# Editing a minibinder against a bacterial DUF4258 protein

The starting design was a 90-residue minibinder of helices and strands, and it had no well-defined seat on its target, a bacterial DUF4258 domain-containing protein. All structures and binding changes here were computed by a model, not measured.

Target sequence: MIEKIRTAVSTGNIEWQKHALERMLERGISRKRVKNILLSGEIIDAYPGDKPYSSFLVYGQDDGDVIHVVAAYDDKSGTCFIITVYRPDLKYFESNLKTRRKK

Starting binder: NKFSDDERQEILNALFLAQGGEARETGGYRIIHVSESDLTPLVRALLKEMLEENKEKVDEHPRPIVQLSVELNGKKYVVFVPREIVEEIL

Predicted complex (target, then binder):
């Protein structure tokens, strides 16, 4: 799956949802940084029951910043949809910023 | 306290139309992304009811965005609610 997402990014087959763009503006995260996270990062969680398409939590680092990207993928069009972007909070993640805290 | 299917559909359609002015249907679903600016008292009440109906999904391994899907009068909706808004409402 990560290879399909990376192909969509590399070919410009990305759709930026309004919510994601608003969060990126609020959090000072550029489209370039999101693309870098998707190109070099790893899927750390999946939501196969999400509609209309399965979504994935991608972890990555760019220039020393750890960033999480929630992306959906449409197998029919090969489109990656950017749903949201955030810097992980230690309130919800362990110190490795990949493992969810229990409860 | 519960909203009827017609009332839910009216509220969700209003949100859907307000979010772009073009068809946001994808994969047979009407796509709604909730933001702080959408949180009128009426929308808050509907989302609270829907989140409570889906408490297992809300509580299972906290997600950065909670997805709420529903079929109302033959139309399919998916509502994306950011975790910060879920915490504000609940």
């Amino acid at each position: 799956m990560i290879e399909k997402i990376r192909t969509a990014v590399s070919t410009g087959n990305i759709e930026w949802q309004k919510h994601a763009l608003e969060r990126m503006l609020e959090r000072g995260i550029s489209r370039k940084r999101v693309k870098n996270i998707l190109l070099s990062g790893e899927i750390i969680d999946a939501y196969p029951g999400d509609k209309p398409y399965s979504s994935f939590l991608v972890y990555g680092q760019d220039d020393g910043d750890v960033i999480h990207v929630v992306a959906a993928y449409d197998d029919k069009s090969g489109t990656c949809f950017i749903i949201t972007v955030y810097r992980p909070d230690l309130k919800y993640f362990e110190s490795n910023l990949k493992t969810r805290r229990k409860k | 306290n519960k909203f009827s299917d017609d009332e839910r559909q009216e509220i969700l359609n209003a949100l859907f139309l307000a979010q772009g002015g073009e068809a946001r249907e994808t994969g047979g679903y009407r796509i709604i992304h909730v933001s702080e600016s959408d949180l009128t008292p009426l929308v808050r009440a509907l989302l609270k009811e829907m989140l409570e109906e889906n408490k297992e999904k809300v509580d299972e391994h906290p997600r950065p965005i909670v997805q709420l899907s529903v079929e109302l009068n033959g139309k399919k909706y998916v509502v994306f609610v950011p975790r910060e808004i879920v915490e504000e409402i609940l």

Each variant was made from the best design so far, the incumbent, and compared with it. Edits always refer to the binder.

## 1. G27N/R63L

Two loop residues changed, Gly27 to asparagine and Arg63 to leucine; neither had partners that could be assigned. Following G27N/R63L, the target was predicted to be bound worse than by the incumbent. The binder remained unplaced, so contacts could not explain the loss, and the edits were dropped.

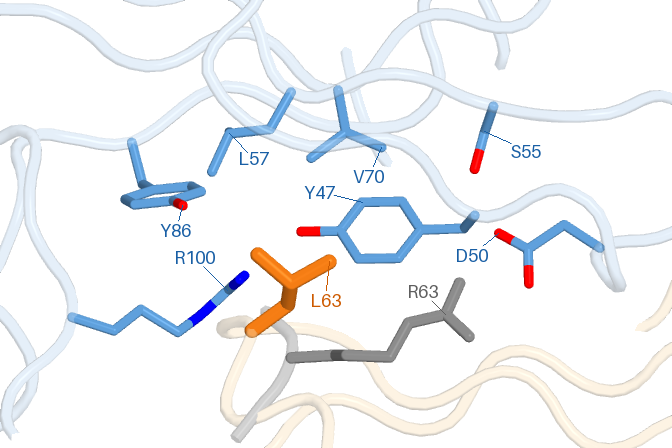
R63L, with the old side chain in gray, the new one in orange, and target residues including Tyr47, Asp50 and Tyr86 in blue. Only one of the repeated predictions is pictured each time, with dashes for its possible hydrogen bonds; the text counts only contacts that most of the models share.

## 2. V78L

Val78, in the binder's third strand and also without assignable partners, became leucine. V78L yielded a binder expected to grip the target less firmly than the incumbent. Again no reliable pose emerged. Leucine favors strands less than the β-branched valine does, but that was only a possible explanation.

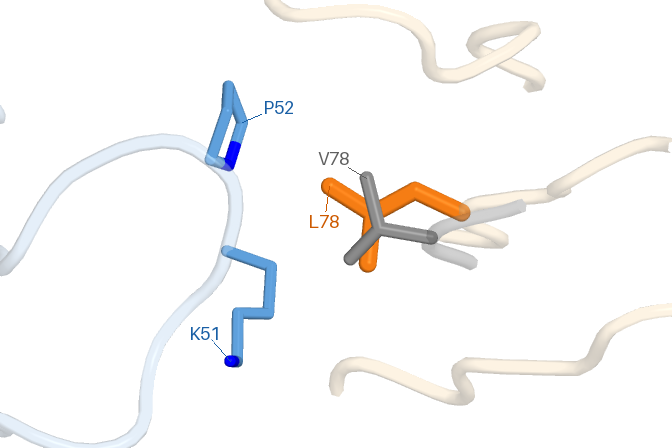
V78L beside target Lys51 and Pro52.

## 3. Q67N

In the second strand of the still unplaced binder, Gln67 lost one methylene and kept its amide. Q67N seemed to help predicted binding, and the variant became the incumbent.

The binder now took a defined pose, with its Asn67 lying against target Asp50 and hydrogen bonding to the backbone of target Lys51. The shorter side chain probably held the amide at a distance that let the strand settle beside this target loop.

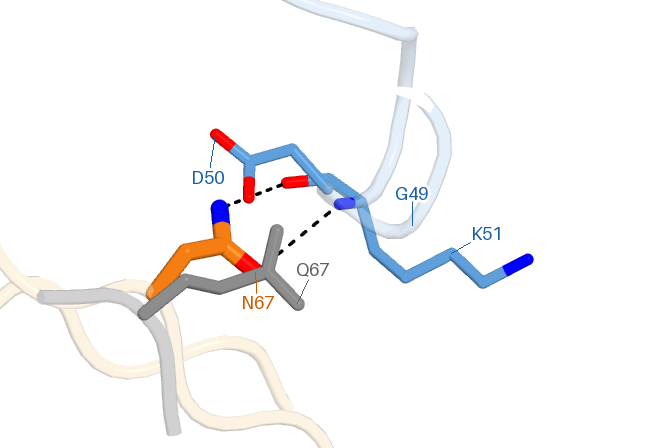
Q67N with target Gly49, Asp50 and Lys51.

## 4. Y29A/E60G/E87N

Binder Tyr29, in a loop resting on target Lys51 and Pro52, became alanine. Glu60, in the binder's third helix and grazing target Lys103, became glycine, while Glu87, in its fourth helix and hydrogen bonded to target Tyr92, became asparagine. The model said these edits greatly weakened the interface.

The pose was no longer reliable. Losing the aromatic ring against a proline, loosening a helix with glycine and shortening a hydrogen-bond partner were all plausible causes, and could not be separated.

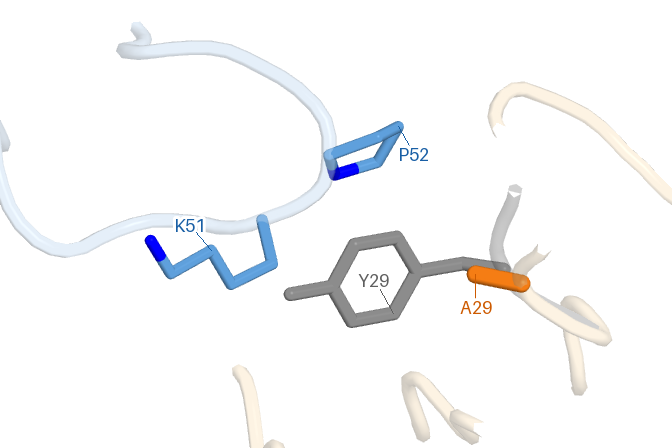
Y29A near target Lys51 and Pro52, with the variant laid onto the earlier design's pose.

## 5. P62I/V78Y

Isoleucine replaced the binder's loop residue Pro62, which touched target Tyr92 and made a backbone hydrogen bond to target Arg100. Tyrosine replaced Val78, which lay against target Lys51. With P62I/V78Y, the prediction was that the binder might well bind far less avidly. It lost its defined placement, perhaps because the loop needed proline's stiffness or because the ring was too large for valine's place.

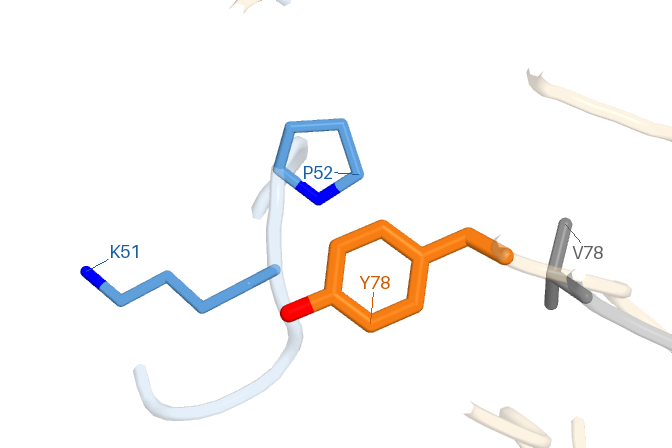
V78Y next to target Lys51 and Pro52.

## 6. V78I/F80V

Both edits fell in the binder's third strand, enlarging Val78 beside target Lys51 and shrinking Phe80, which leaned on target Ile83. The V78I/F80V variant was predicted to leave the binder less able to bind. Its contacts could not be read with confidence. Both new residues suit strands, so altered side-chain fit seemed a likelier cause than a disrupted strand.

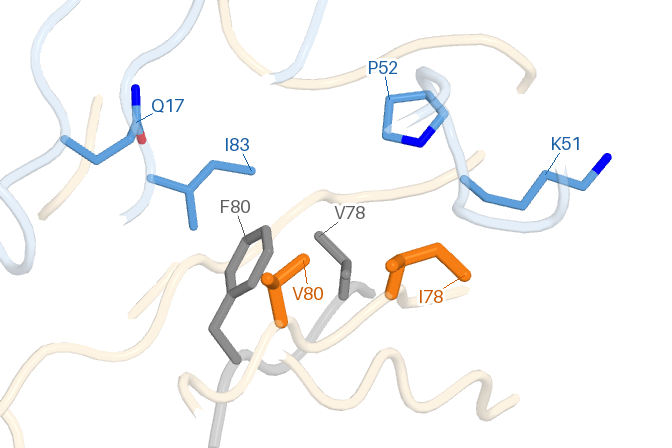
V78I/F80V with target Gln17, Lys51, Pro52 and Ile83.

## 7. N67Y

Binder Asn67, which touched target Asp50 and bonded to the backbone of target Lys51, became tyrosine. Following N67Y, the target was expected to be bound far worse than by the incumbent. No dependable pose remained. A bulky ring with its hydroxyl at the far end presumably could not reproduce the short amide's approach to the target backbone.

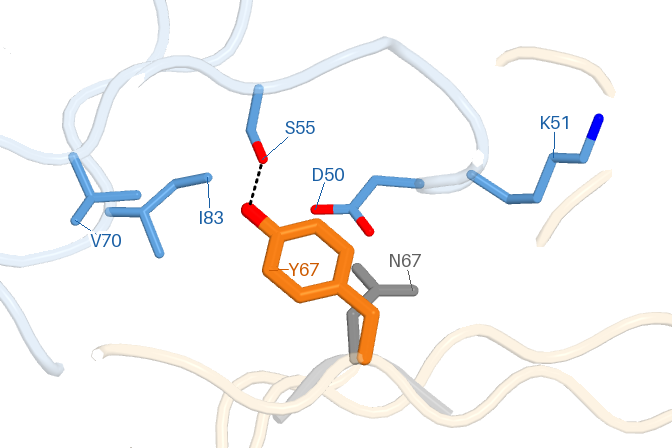
N67Y among target residues including Asp50, Lys51 and Ile83.

## 8. H61V/V78E

The binder's loop residue His61, in glancing contact with target Arg100, became valine, and Val78, against target Lys51, became glutamate. H61V/V78E yielded a binder modelled to grip much less firmly, with no settled orientation. Glutamate beside lysine might have suggested a salt bridge, but valine may have been serving as a nonpolar rest for the lysine's carbon chain. The histidine edit could equally have contributed.

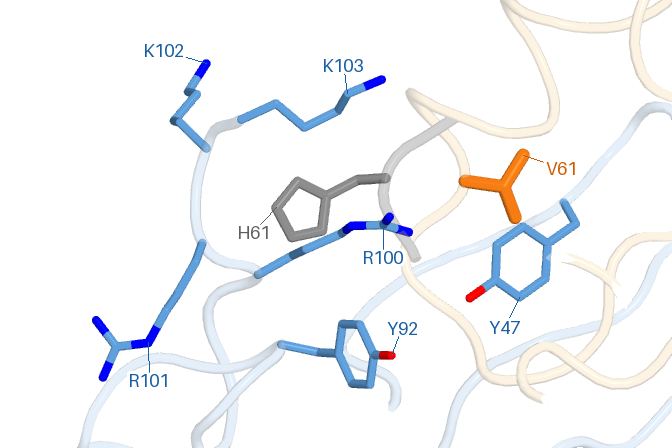
H61V with target residues including Tyr47, Tyr92 and Arg100.

## 9. N1Q/R63Q/I85V

Binder Arg63, which lay on target Tyr47 and formed a salt bridge with target Asp50, became glutamine. Asn1 at the binder's terminus became glutamine and Ile85 in its fourth helix became valine; neither had lasting target contacts. The combination seemed to help computed binding, and all three edits were carried forward.

Gln63 stayed on target Tyr47 and hydrogen bonded to target Asp50, which gained a salt bridge with binder Lys57. Binder His61 picked up packing and a hydrogen bond with target Asp45, while binder Pro62 lost its backbone bond to target Arg100. Since Gln1 and Val85 still made no steady contact, R63Q was the natural suspect, though it was never tested alone.

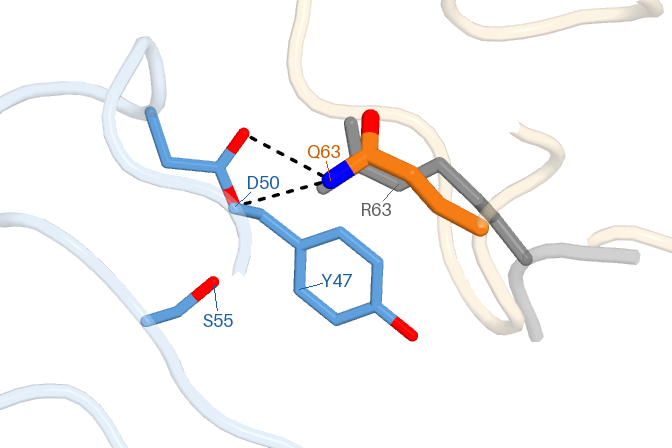
R63Q beside target Tyr47, Asp50 and Ser55.

## 10. H61D/P64A

Binder His61, hydrogen bonded to target Asp45 and touching both it and Tyr47, became aspartate. In the same loop, alanine replaced Pro64, which nestled among target Tyr47, Leu57, Val70 and Tyr86. The model said H61D/P64A strengthened the interface, making this the new incumbent.

The pose shifted. Asp61 lay against target Tyr47, Tyr86 and Arg100, hydrogen bonding to both tyrosines and forming a salt bridge with the arginine, whereas Ala64 only brushed target Val70, Thr84 and Tyr86. Binder Pro62 met target Tyr92, and binder Glu60 reached target Tyr47, close to the like charge of target Asp50. Binder Thr26 left target Phe81, and binder His33 left target Gln17 and His19. A carboxylate surrounded by hydrogen-bond donors plausibly outweighed these losses, and removing the proline may have let the loop get there.

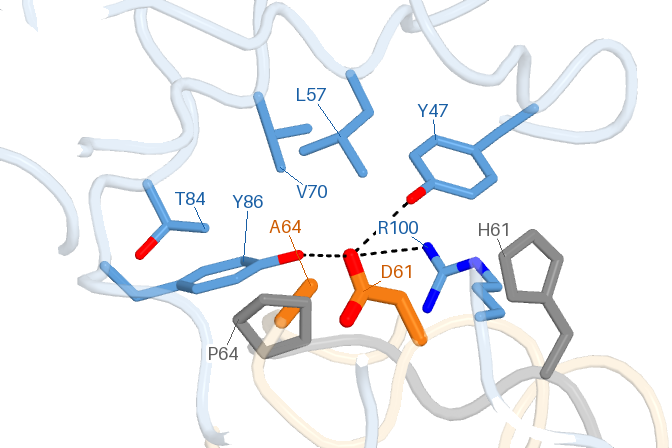
H61D/P64A with target residues including Tyr47, Tyr86 and Arg100, the old binder laid onto the new pose.

## 11. D59Q/N67I

Asp59, in the binder's third helix, bonded through its backbone to target Lys103 and became glutamine. Asn67, still at target Asp50 and Lys51, became isoleucine. With D59Q/N67I, the binder was expected to bind much less avidly, and its placement became uncertain. Isoleucine's side chain cannot hydrogen bond, which fitted a need for asparagine here, although D59Q might have shared the blame.

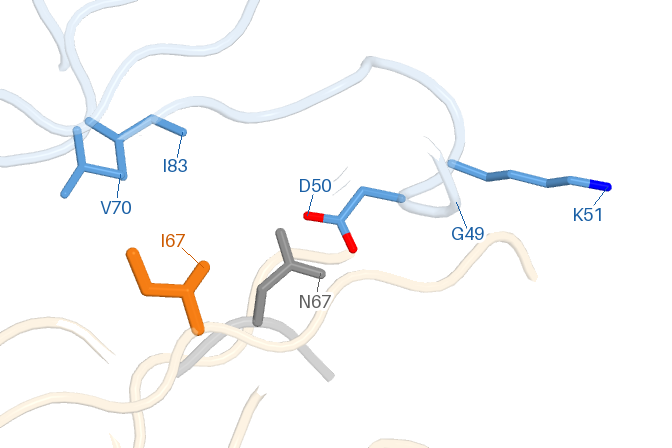
N67I with target residues including Gly49, Asp50 and Lys51.

## 12. E60I/D61L/Q63I

Three polar binder residues became aliphatic. Glu60 had rested on target Tyr47, and Asp61 had engaged target Tyr47, Tyr86 and Arg100. Gln63, in the shifted pose, had touched target Tyr86, Pro88, Asp89 and Tyr92, hydrogen bonding to the target backbone at Arg87 and Asp89. The variant was predicted to leave the binder far less able to bind.

Ile60 made a backbone hydrogen bond to target Arg100, Leu61 kept only target Tyr47, and Ile63 lay among target Tyr86, Tyr92 and Phe93. Binder Thr26, Phe80 and Pro82 gained contacts with target Phe81, Ile83 and His19, respectively. The new packing apparently could not repay the lost polar network, aromatic though this surface was.

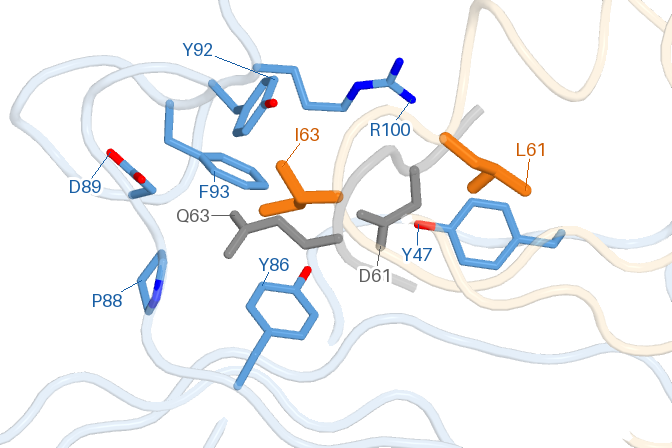
Q63I and D61L with target residues including Tyr47, Tyr86, Tyr92 and Arg100.

## 13. Y29P/E60D/Q63R

Proline replaced binder Tyr29 at target Lys51 and Pro52, aspartate replaced Glu60 at target Tyr47, and Gln63, bonded to the backbone of target Arg87 and Asp89, reverted to arginine. Following these edits, the target was computed to be bound far worse. No trustworthy pose remained to show why. Arginine had been accommodated in the earlier pose, but may have fitted the shifted one poorly, and either other edit could have been costly.

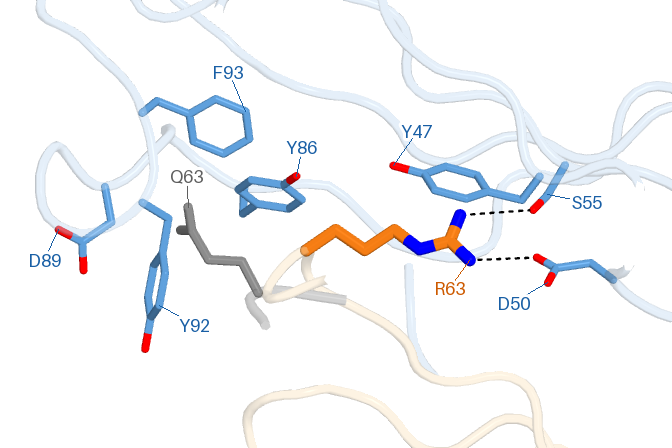
Q63R among target residues including Tyr47, Asp50, Tyr86 and Asp89.

## 14. K57L/D59S

In the binder's third helix, Lys57, salt bridged to target Asp50, became leucine, and Asp59, whose backbone bonded to target Lys103, became serine. K57L/D59S yielded a binder predicted to grip far less firmly, and without a clear seat. Serine could in principle have kept a backbone bond, so suspicion fell more on losing the lysine, whose charge may also have eased repulsion between binder Glu60 and target Asp50.

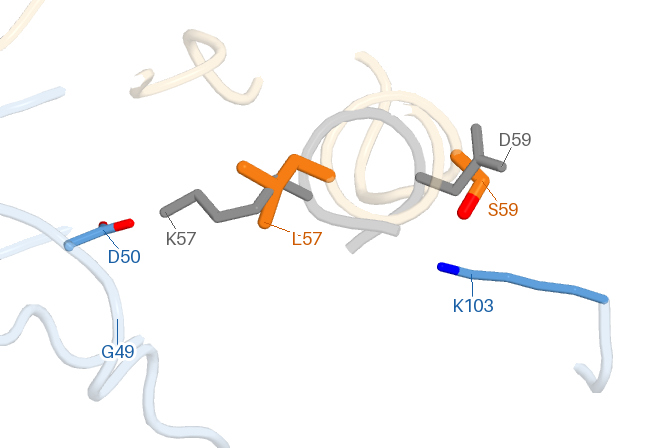
K57L/D59S near target Gly49, Asp50 and Lys103, with the variant laid onto the earlier design's pose.

## 15. Q63N/S69D/V78Y

Binder Gln63, which reached the backbone of target Arg87 and Asp89, was shortened to asparagine. The binder's strand residues Ser69 and Val78, both against target Lys51, became aspartate and tyrosine. This set seemed to hurt modelled binding badly, and the pose was undetermined. The shorter amide may have fallen short of its partners, or the other edits may have disturbed the fit around the lysine.

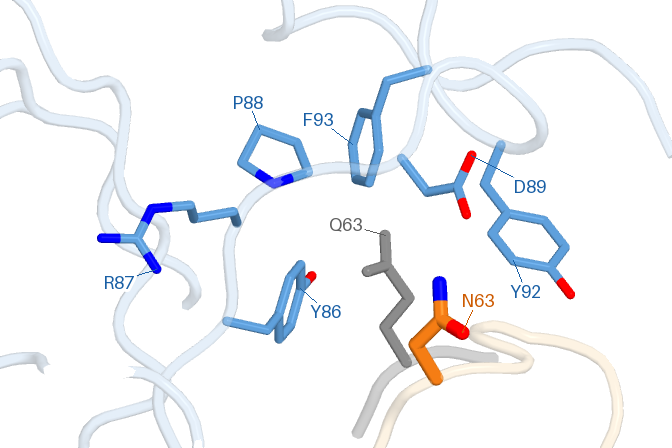
Q63N near target residues including Tyr86, Arg87 and Asp89, with the variant laid onto the earlier design's pose.

## 16. T26L/P62I

Two binder loop residues changed: Thr26, now on target Pro52 and Tyr53, to leucine, and Pro62, on target Tyr92, to isoleucine. The model said T26L/P62I weakened the interface.

Leu26 touched target Phe81 instead, while Ile62 kept target Tyr92. Binder Arg24 gained a salt bridge with target Glu15, and binder Pro82 met target His19. However, binder Glu60 moved away from target Tyr47 and Asp50, and binder Asp61 lost its hydrogen bond to that tyrosine. Proline may therefore have served to position its neighbors, though neither edit was isolated.

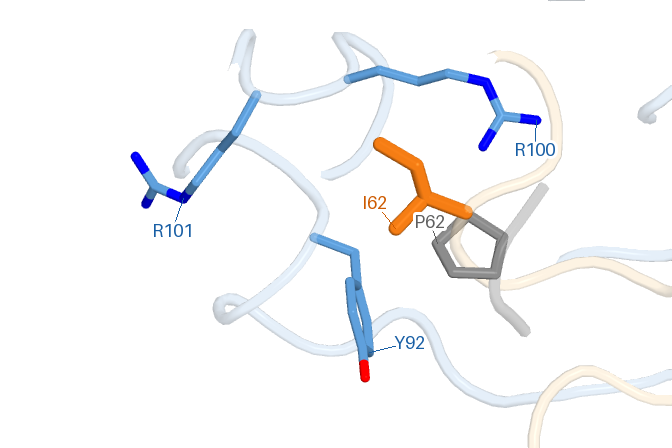
P62I beside target Tyr92, Arg100 and Arg101.

## 17. E60D

Binder Glu60, against target Tyr47 and near target Asp50, lost a methylene and kept its charge. With E60D, the model suggested, the binder might well bind far less avidly.

Asp60 only skimmed target Arg100. Binder Asp61 lost its hydrogen bond and packing with target Tyr86, although binder Pro82 gained target His19. Glutamate's length probably supplied the contact with target Tyr47 and helped hold its neighbor in register; aspartate's poorer fit in helices may have added to the cost.

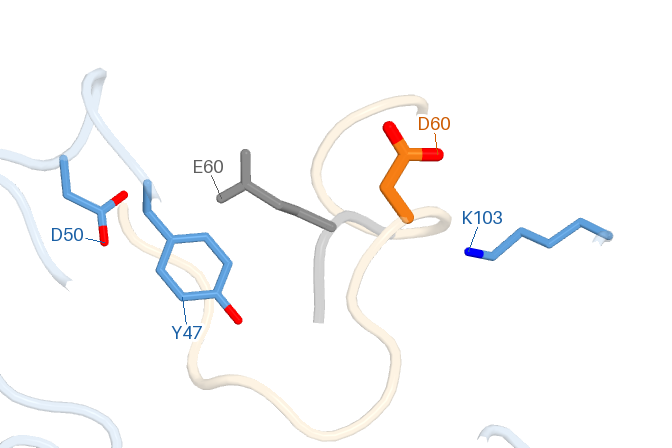
E60D with target Tyr47, Asp50 and Lys103.

## The overall best and what the target wants

The best design was variant 10, carrying N1Q/H61D/R63Q/P64A/Q67N/I85V. It was predicted to bind far better than the start, through a confidently modelled interface.

Final binder: QKFSDDERQEILNALFLAQGGEARETGGYRIIHVSESDLTPLVRALLKEMLEENKEKVDEDPQAIVNLSVELNGKKYVVFVPREVVEEIL

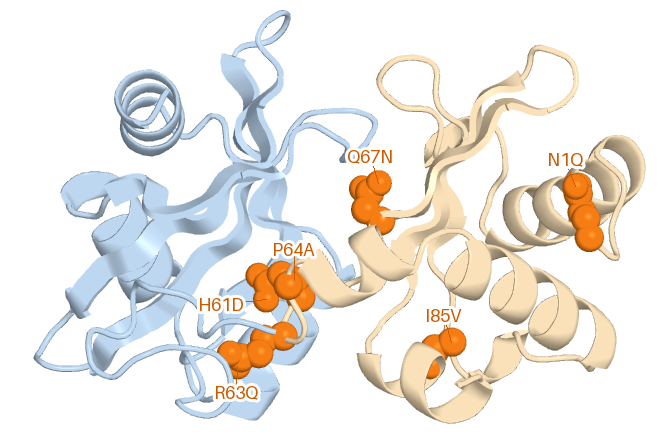
The whole final complex, with the target pale blue, the binder pale orange and side chains that differ from the start as orange spheres.

The predictions favored closely fitted polar side chains at two patches. At the target loop from Asp50 to Tyr53, they favored asparagine at binder position 67, bonding to the backbone, over glutamine or tyrosine. Around it, the best design kept binder Lys57 opposite target Asp50, compact Ser69 and Val78 against target Lys51, and Thr26, Tyr29 and Ile31 around target Pro52.

At the patch formed by target Tyr47, Tyr86, Tyr92 and Arg100, they favored a run of binder residues: full-length glutamate at 60, aspartate at 61 to join the tyrosines and arginine, proline at 62, and glutamine at 63 to reach the target backbone, with alanine at 64 alongside.

The predictions went against making that polar run hydrophobic, shortening binder Glu60, or replacing binder Val78 with anything larger that was tried. Single edits supported the preferences at positions 60, 67 and 78, the last only before a pose was defined; the rest were inferred from contacts and combined edits.